Scientist: How can a small binder cover a long, greasy stretch of helices, rich in aromatic and aliphatic side chains, while keeping its own fold? The target is a WXG100 family type VII secretion target from Rhodococcus.

Target sequence: MSDDTRSVRALVVESHQMAEYAAFVRATADALSSGMTKVDRHIEGLLDSWRGPAATAYREGWNDFHSGAVAVAGALVRMGDLLNEAGVAYSDTDQANARPHSSLNL

Starting minibinder, 65 residues: MDKKEIIENIEKNKEYVLEMGKIVEKLAKSKEFSEFLKDAFKKFKKDVDKFVKEQQEIIDELKKQ

Predicted complex (target, then binder):
């Protein structure tokens, strides 16, 4: 019985912390995406007027980095979504037995 | 665009990428994230360092011309 009372309090605290983690994770993904967009624009402007083997190497290096950064930002967005869904589940709804399982795609 | 402007643009882009690395490094040290995410963040930081090194090599080569 006393375990049940403490378990409910722990679940409410965990739900609130999950929402805070989700917000932090999403803000980080947005900052990465914004930074990548800024650099991409600068590189495209640079490569309008700069040609040659060094310019080709520069574009290829950026494309490789950009692909990895997009993957990280995407993973952070998905993690934020899953953390938010877990927090909603702890808030309890009458729909528990019909819930989609999208939160299991980590 | 002249060589000086090219180098200045590469330096600025290098600074932006270094800032992204700092943001991710804070995540890699955080206790809140799973081991899975920490490994991905550490790999991203290595990718930042590699890109920055490649940019400096391009700058150095341009200065020799």
């Amino acid at each position: 019985m006393s375990d049940d009372t403490r378990s409910v309090r722990a679940l409410v605290v965990e739900s609130h912390q999950m929402a805070e983690y989700a917000a932090f994770v999403r803000a980080t993904a947005d900052a990465l995406s914004s930074g990548m967009t800024k650099v991409d624009r600068h590189i495209e402007g640079l490569l309008d007027s700069w040609r040659g083997p060094a310019a080709t190497a520069y574009r290829e290096g950026w494309n490789d980095f950009h692909s990895g950064a997009v993957a990280v930002a995407g993973a952070l967005v998905r993690m934020g979504d899953l953390l938010n869904e877990a927090g909603v589940a702890y808030s309890d709804t009458d729909q528990a037995n019909a819930r989609p399982h999208s939160s299991l795609n980590l | 665009m002249d060589k000086k402007e090219i180098i200045e643009n590469i330096e600025k882009n290098k600074e932006y990428v270094l800032e992204m690395g700092k943001i991710v490094e804070k995540l890699a040290k955080s206790k809140e994230f799973s081991e899975f995410l920490k490994d991905a963040f550490k790999k991203f930081k290595k990718d930042v360092d590699k890109f920055v090194k490649e940019q400096q090599e391009i700058i150095d080569e341009l200065k020799k011309q």

Colleague: The binder lays two helices, joined by a loop, along that surface. All structures and outcomes here are computed predictions, with no experimental check. Each swap is compared with the baseline, the best design so far.

Scientist: What does I10→F do in the binder's first helix?

Colleague: Predicted binding is reduced. I10 sits against target W50 and Y58, whereas the phenylalanine variant has no reliable placement. A rigid ring may be too bulky beside those aromatics.

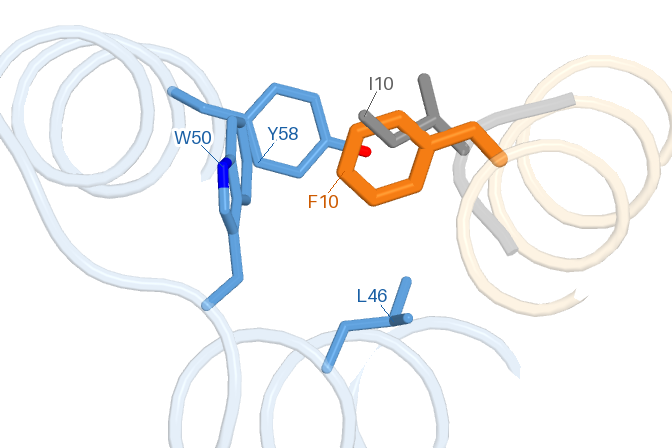
I10→F, with the old side chain gray, the new one orange, and target L46, W50 and Y58 blue. In every panel, a dashed line is a polar contact in that particular model; some don't hold up in repeat predictions, and the text doesn't count them.

Scientist: And its neighbour, N9→K?

Colleague: That improves predicted binding, so K9 joins the baseline. Both residues lean on target L46, but lysine's longer carbon chain may cover it better. Binder L37 also gains target A75 and L76, so the benefit need not be local.

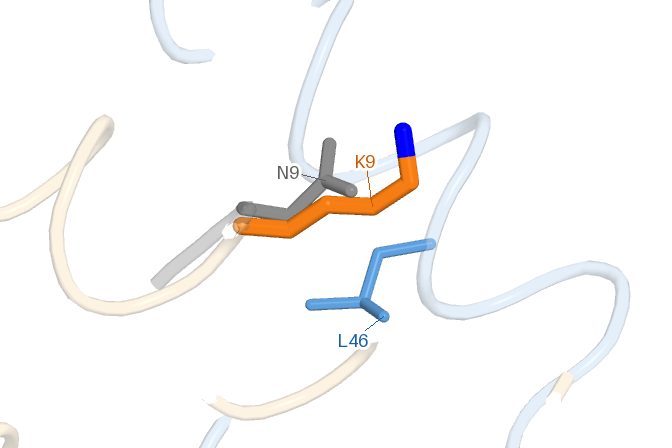
N9→K beside target L46.

Scientist: How about Y16→E, further along that helix?

Colleague: Predicted binding is essentially unchanged, and Y16 stays. Tyrosine rests on target V39 and H42. Glutamate keeps V39, leaves H42 and forms a salt bridge with target K38, perhaps an even trade for the ring's packing.

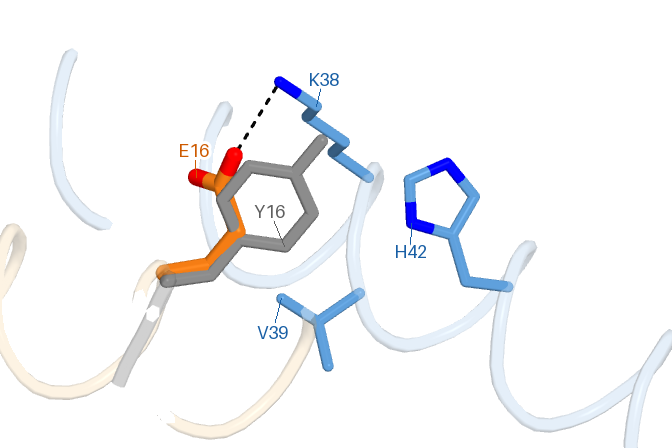
Y16→E with target K38, V39 and H42.

Scientist: What happens next door with E15→N?

Colleague: Predicted binding is greatly reduced. E15 has no lasting target contact, yet the variant finds no dependable pose. Contacts don't explain this, though asparagine's weaker preference for helices might.

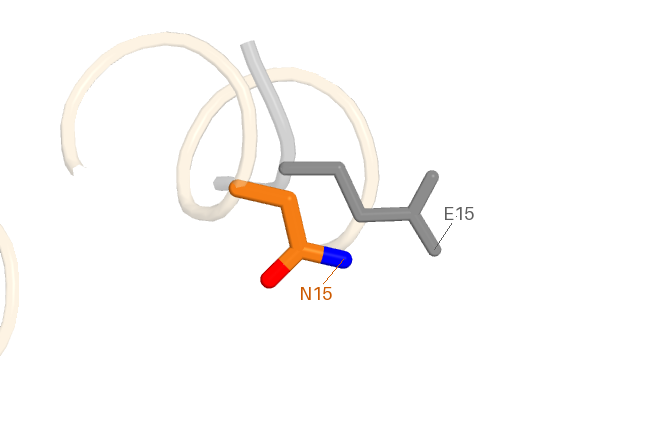
E15→N, with no target residue close enough to draw.

Scientist: And F51→W in the second helix?

Colleague: It reduces predicted binding. F51 lies over target Y58, G61, W62 and F65, and tryptophan keeps all but G61. The hollow left by glycine may fit the smaller ring better.

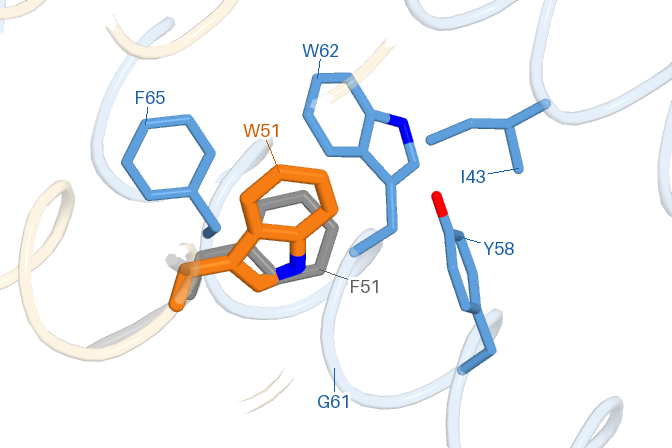
F51→W among target I43, Y58, G61, W62 and F65.

Scientist: Back in the first helix, what about K12→L?

Colleague: Predicted binding is probably reduced. Lysine only grazes target H42, while leucine settles against it. Elsewhere, binder E32 loses its backbone hydrogen bond to target Y21, and such losses may outweigh the gain.

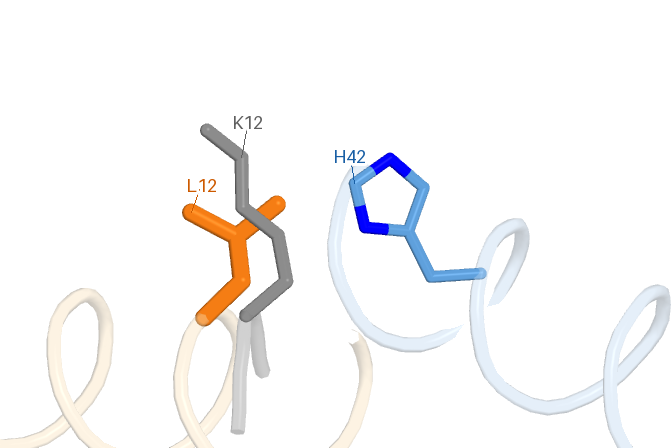
K12→L beside target H42.

Scientist: How does S34→V fare, where the second helix begins?

Colleague: The swap sharply reduces predicted binding. Serine just brushes target M79, and with valine the complex becomes uncertain. Valine branches close to the backbone, which may suit this helix start poorly.

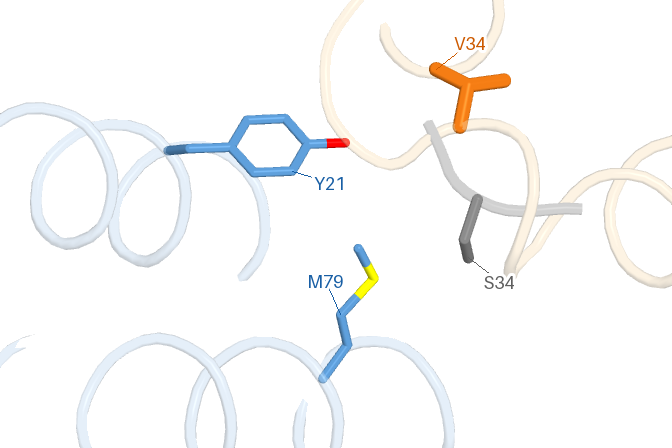
S34→V with target Y21 and M79.

Scientist: And A40→S in the same helix?

Colleague: Predicted binding is reduced. Either side chain only skims target V72, but neighbouring binder F41 loses target L76. Serine is more polar and less helix-friendly than alanine, which could loosen this segment.

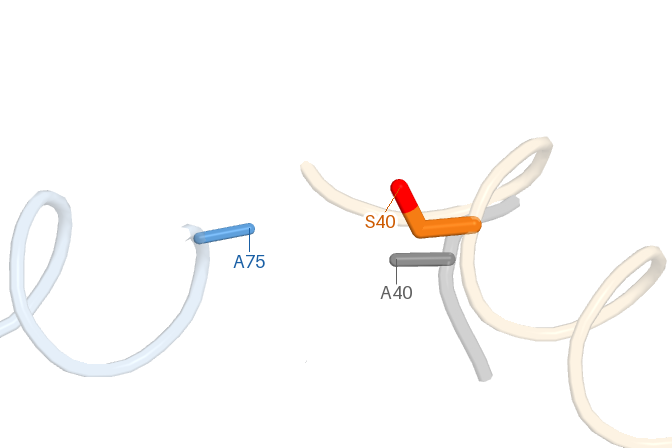
A40→S near target A75.

Scientist: What does the trial of L37→V, a turn earlier, show?

Colleague: A large reduction in predicted binding. Leucine reaches target A75, L76 and M79, while the valine variant cannot be placed with confidence. The shorter side chain plausibly falls short of that hydrophobic patch.

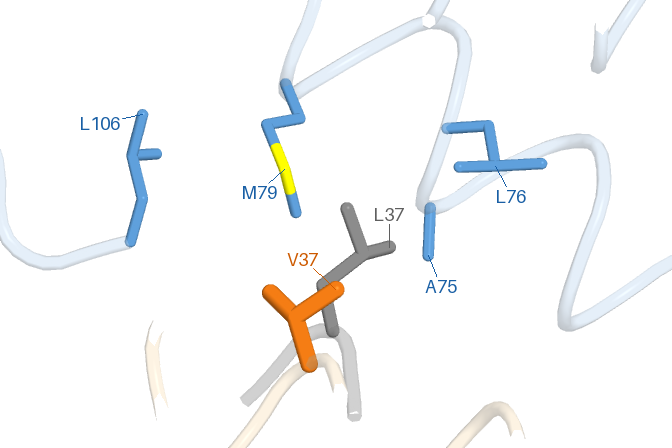
L37→V with target A75, L76, M79 and L106.

Scientist: What about Q55→Y, later in that helix?

Colleague: Predicted binding is strongly reduced. Glutamine both touches target Y58 and hydrogen-bonds to it, and tyrosine leaves no convincing bound arrangement. Its ring probably cannot offer the same bond in the same space.

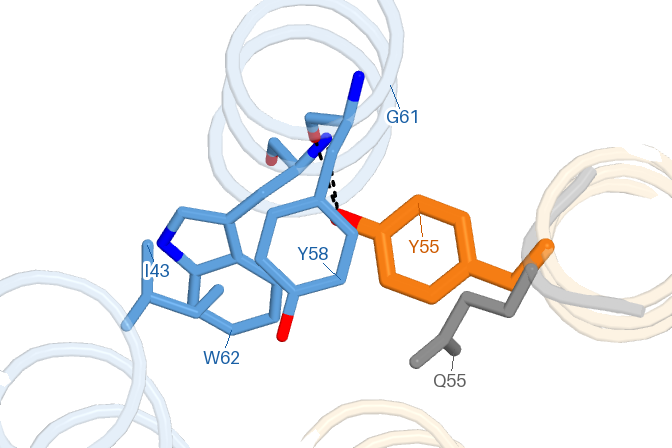
Q55→Y with target I43, Y58, G61 and W62.

Scientist: And E32→D in the connecting loop?

Colleague: That greatly reduces predicted binding. The backbone hydrogen bond between E32 and target Y21 gives way to a faint touch. Charge is conserved, so length or loop geometry may matter. The bond alone is an unlikely explanation, since Y16→E loses it harmlessly.

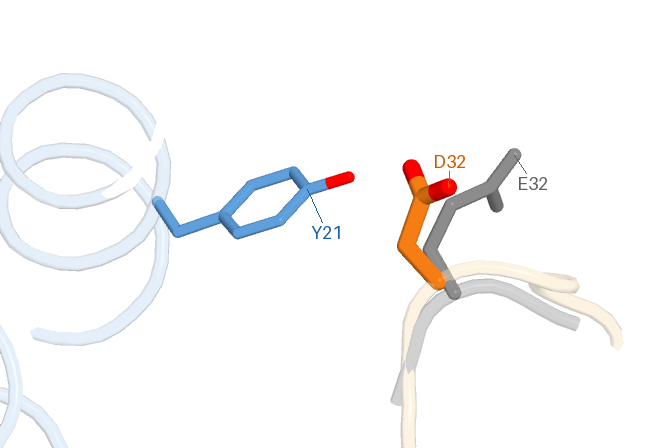
E32→D beside target Y21.

Scientist: What comes of V24→F in the first helix?

Colleague: Predicted binding is improved, and the swap joins K9 in the baseline. Valine meets target L32, while phenylalanine spans both L32 and T28, apparently filling spare room. Binder F36 also gains target M79, although binder M20 loses target M36 and F65.

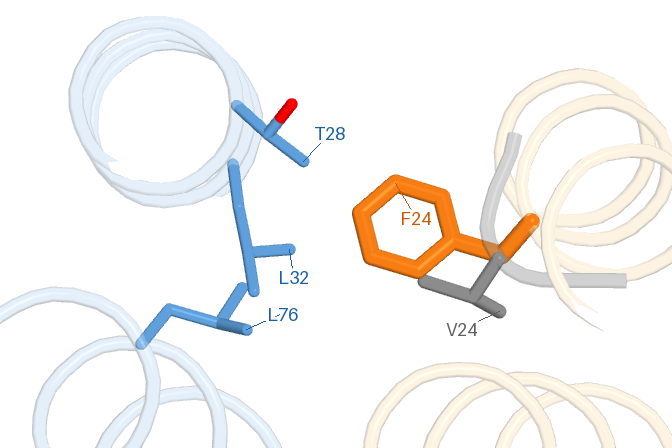
V24→F with target T28, L32 and L76.

Scientist: On that baseline, what does I10→L do?

Colleague: It greatly reduces predicted binding. Leucine meets target W50 and Y58 just as isoleucine does, so the contacts don't explain it. Taken with the phenylalanine trial, this suggests that isoleucine's exact shape matters.

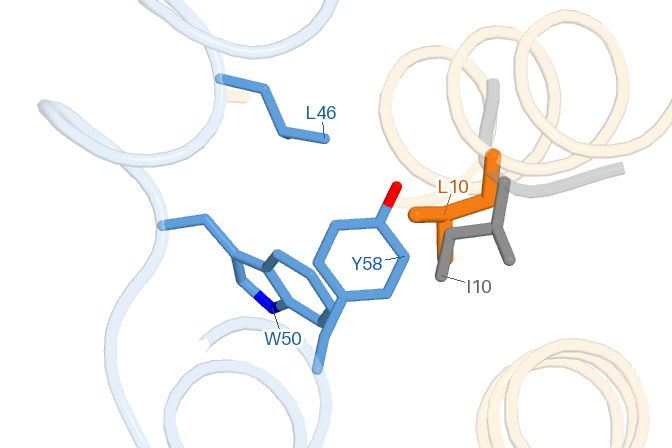
I10→L with target L46, W50 and Y58.

Scientist: And S34→L, at the start of the second helix?

Colleague: Predicted binding is heavily reduced. Serine has no persistent target contact here, and leucine leaves the pose unresolved. Leucine favors helices, so the greasiness it shares with valine is a likelier culprit than branching near the backbone.

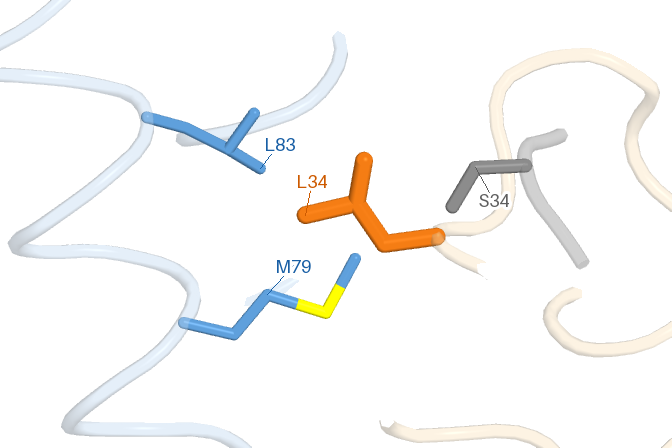
S34→L near target M79 and L83.

Scientist: How about F33→L in the loop?

Colleague: Predicted binding stays about the same, and the baseline keeps F33. Leucine preserves the contact with target F24 and adds target Y21, suggesting that a ring is optional here.

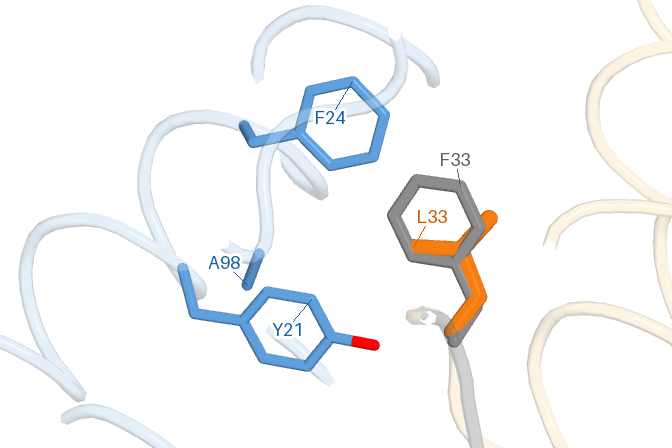
F33→L with target Y21, F24 and A98.

Scientist: What about I6→L, early in the first helix?

Colleague: The result is much reduced predicted binding. I6 nestles against target L46 and W50, but the leucine variant has no trustworthy pose. The two are isomers, which points to shape rather than size.

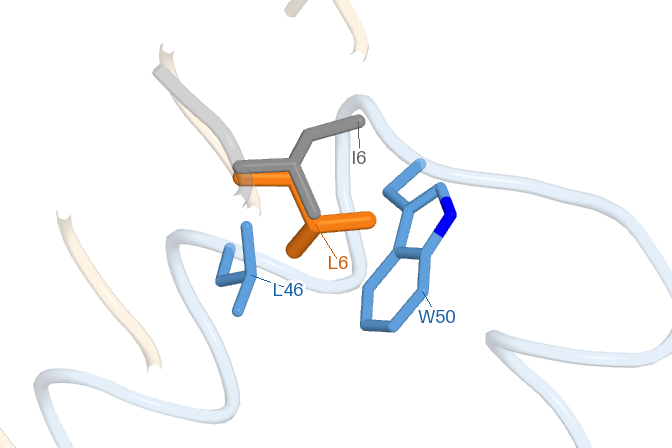
I6→L, with the variant laid onto the earlier design's pose, beside target L46 and W50.

Scientist: And S34→K in the second helix?

Colleague: This improves predicted binding, and K34 enters the baseline. Neither residue keeps steady contact with the target, though binder M20 regains target M36 and F65, and binder N13 gains a hydrogen bond to target H42. Given valine and leucine, this position seems to prefer a polar side chain, with lysine helping indirectly.

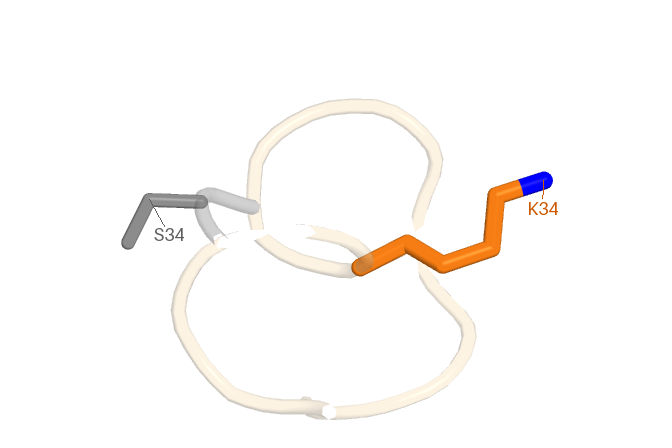
S34→K, with the old binder laid onto the new pose and no target residue close enough to draw.

Scientist: What does F51→L do, further along that helix?

Colleague: Predicted binding is severely reduced. Phenylalanine covers target G61, W62 and F65, while leucine yields no credible placement. Since tryptophan also falls short, the site appears to want a flat ring of moderate size.

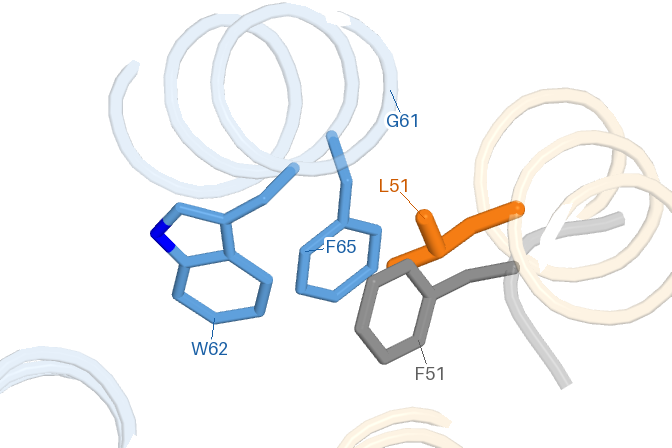
F51→L with target G61, W62 and F65.

Scientist: And F36→P, near the start of that helix?

Colleague: It leaves predicted binding effectively unchanged, so F36 stays. Neither residue holds a target contact on this baseline, and binder L37 picks up target L76. Proline is often tolerated in a helix's first turn, which may apply here.

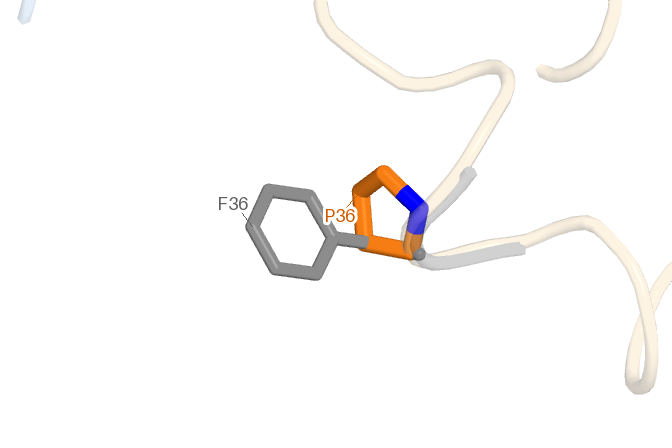
F36→P, with no target residue close enough to draw.

Scientist: Which design comes out best overall?

Colleague: The one carrying N9→K, V24→F and S34→K. Its predicted binding is greatly improved over the start, and its interface is modelled with confidence.

Final sequence: MDKKEIIEKIEKNKEYVLEMGKIFEKLAKSKEFKEFLKDAFKKFKKDVDKFVKEQQEIIDELKKQ

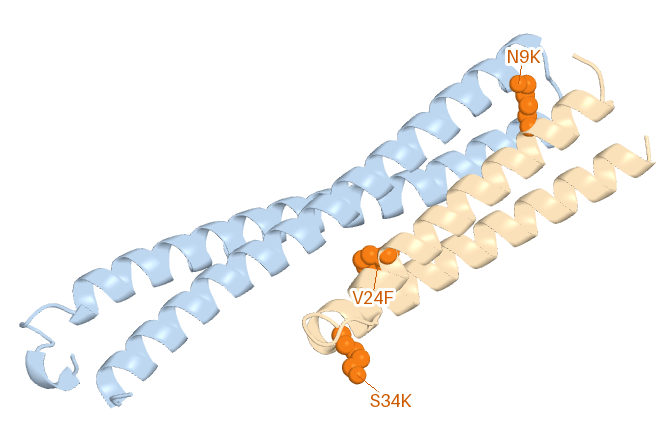
The final complex, with the target pale blue, the binder pale orange and the side chains that differ from the start as orange spheres.

Scientist: So what does this target want from a binder?

Colleague: The predictions favor a closely fitted hydrophobic face. That means isoleucine at binder positions 6 and 10, around target W50, and phenylalanine at 51, over target G61, W62 and F65. Binder position 24 benefits from phenylalanine, which ends up against target V72 and L76, while 33 accepts phenylalanine or leucine. Binder M20, L27 and F44 extend this face, though no trial tests them.

Among the binder's polar positions, the predictions favor glutamine at 55 beside target Y58, glutamate at 15 and 32, and lysine at 9 and 34. They argue against greasy residues at 34, shorter side chains at 32 or 37, serine at 40, and bulky replacements at 10, 51 or 55. Even a conservative swap, or one that lies off the interface, can cost much of the predicted binding.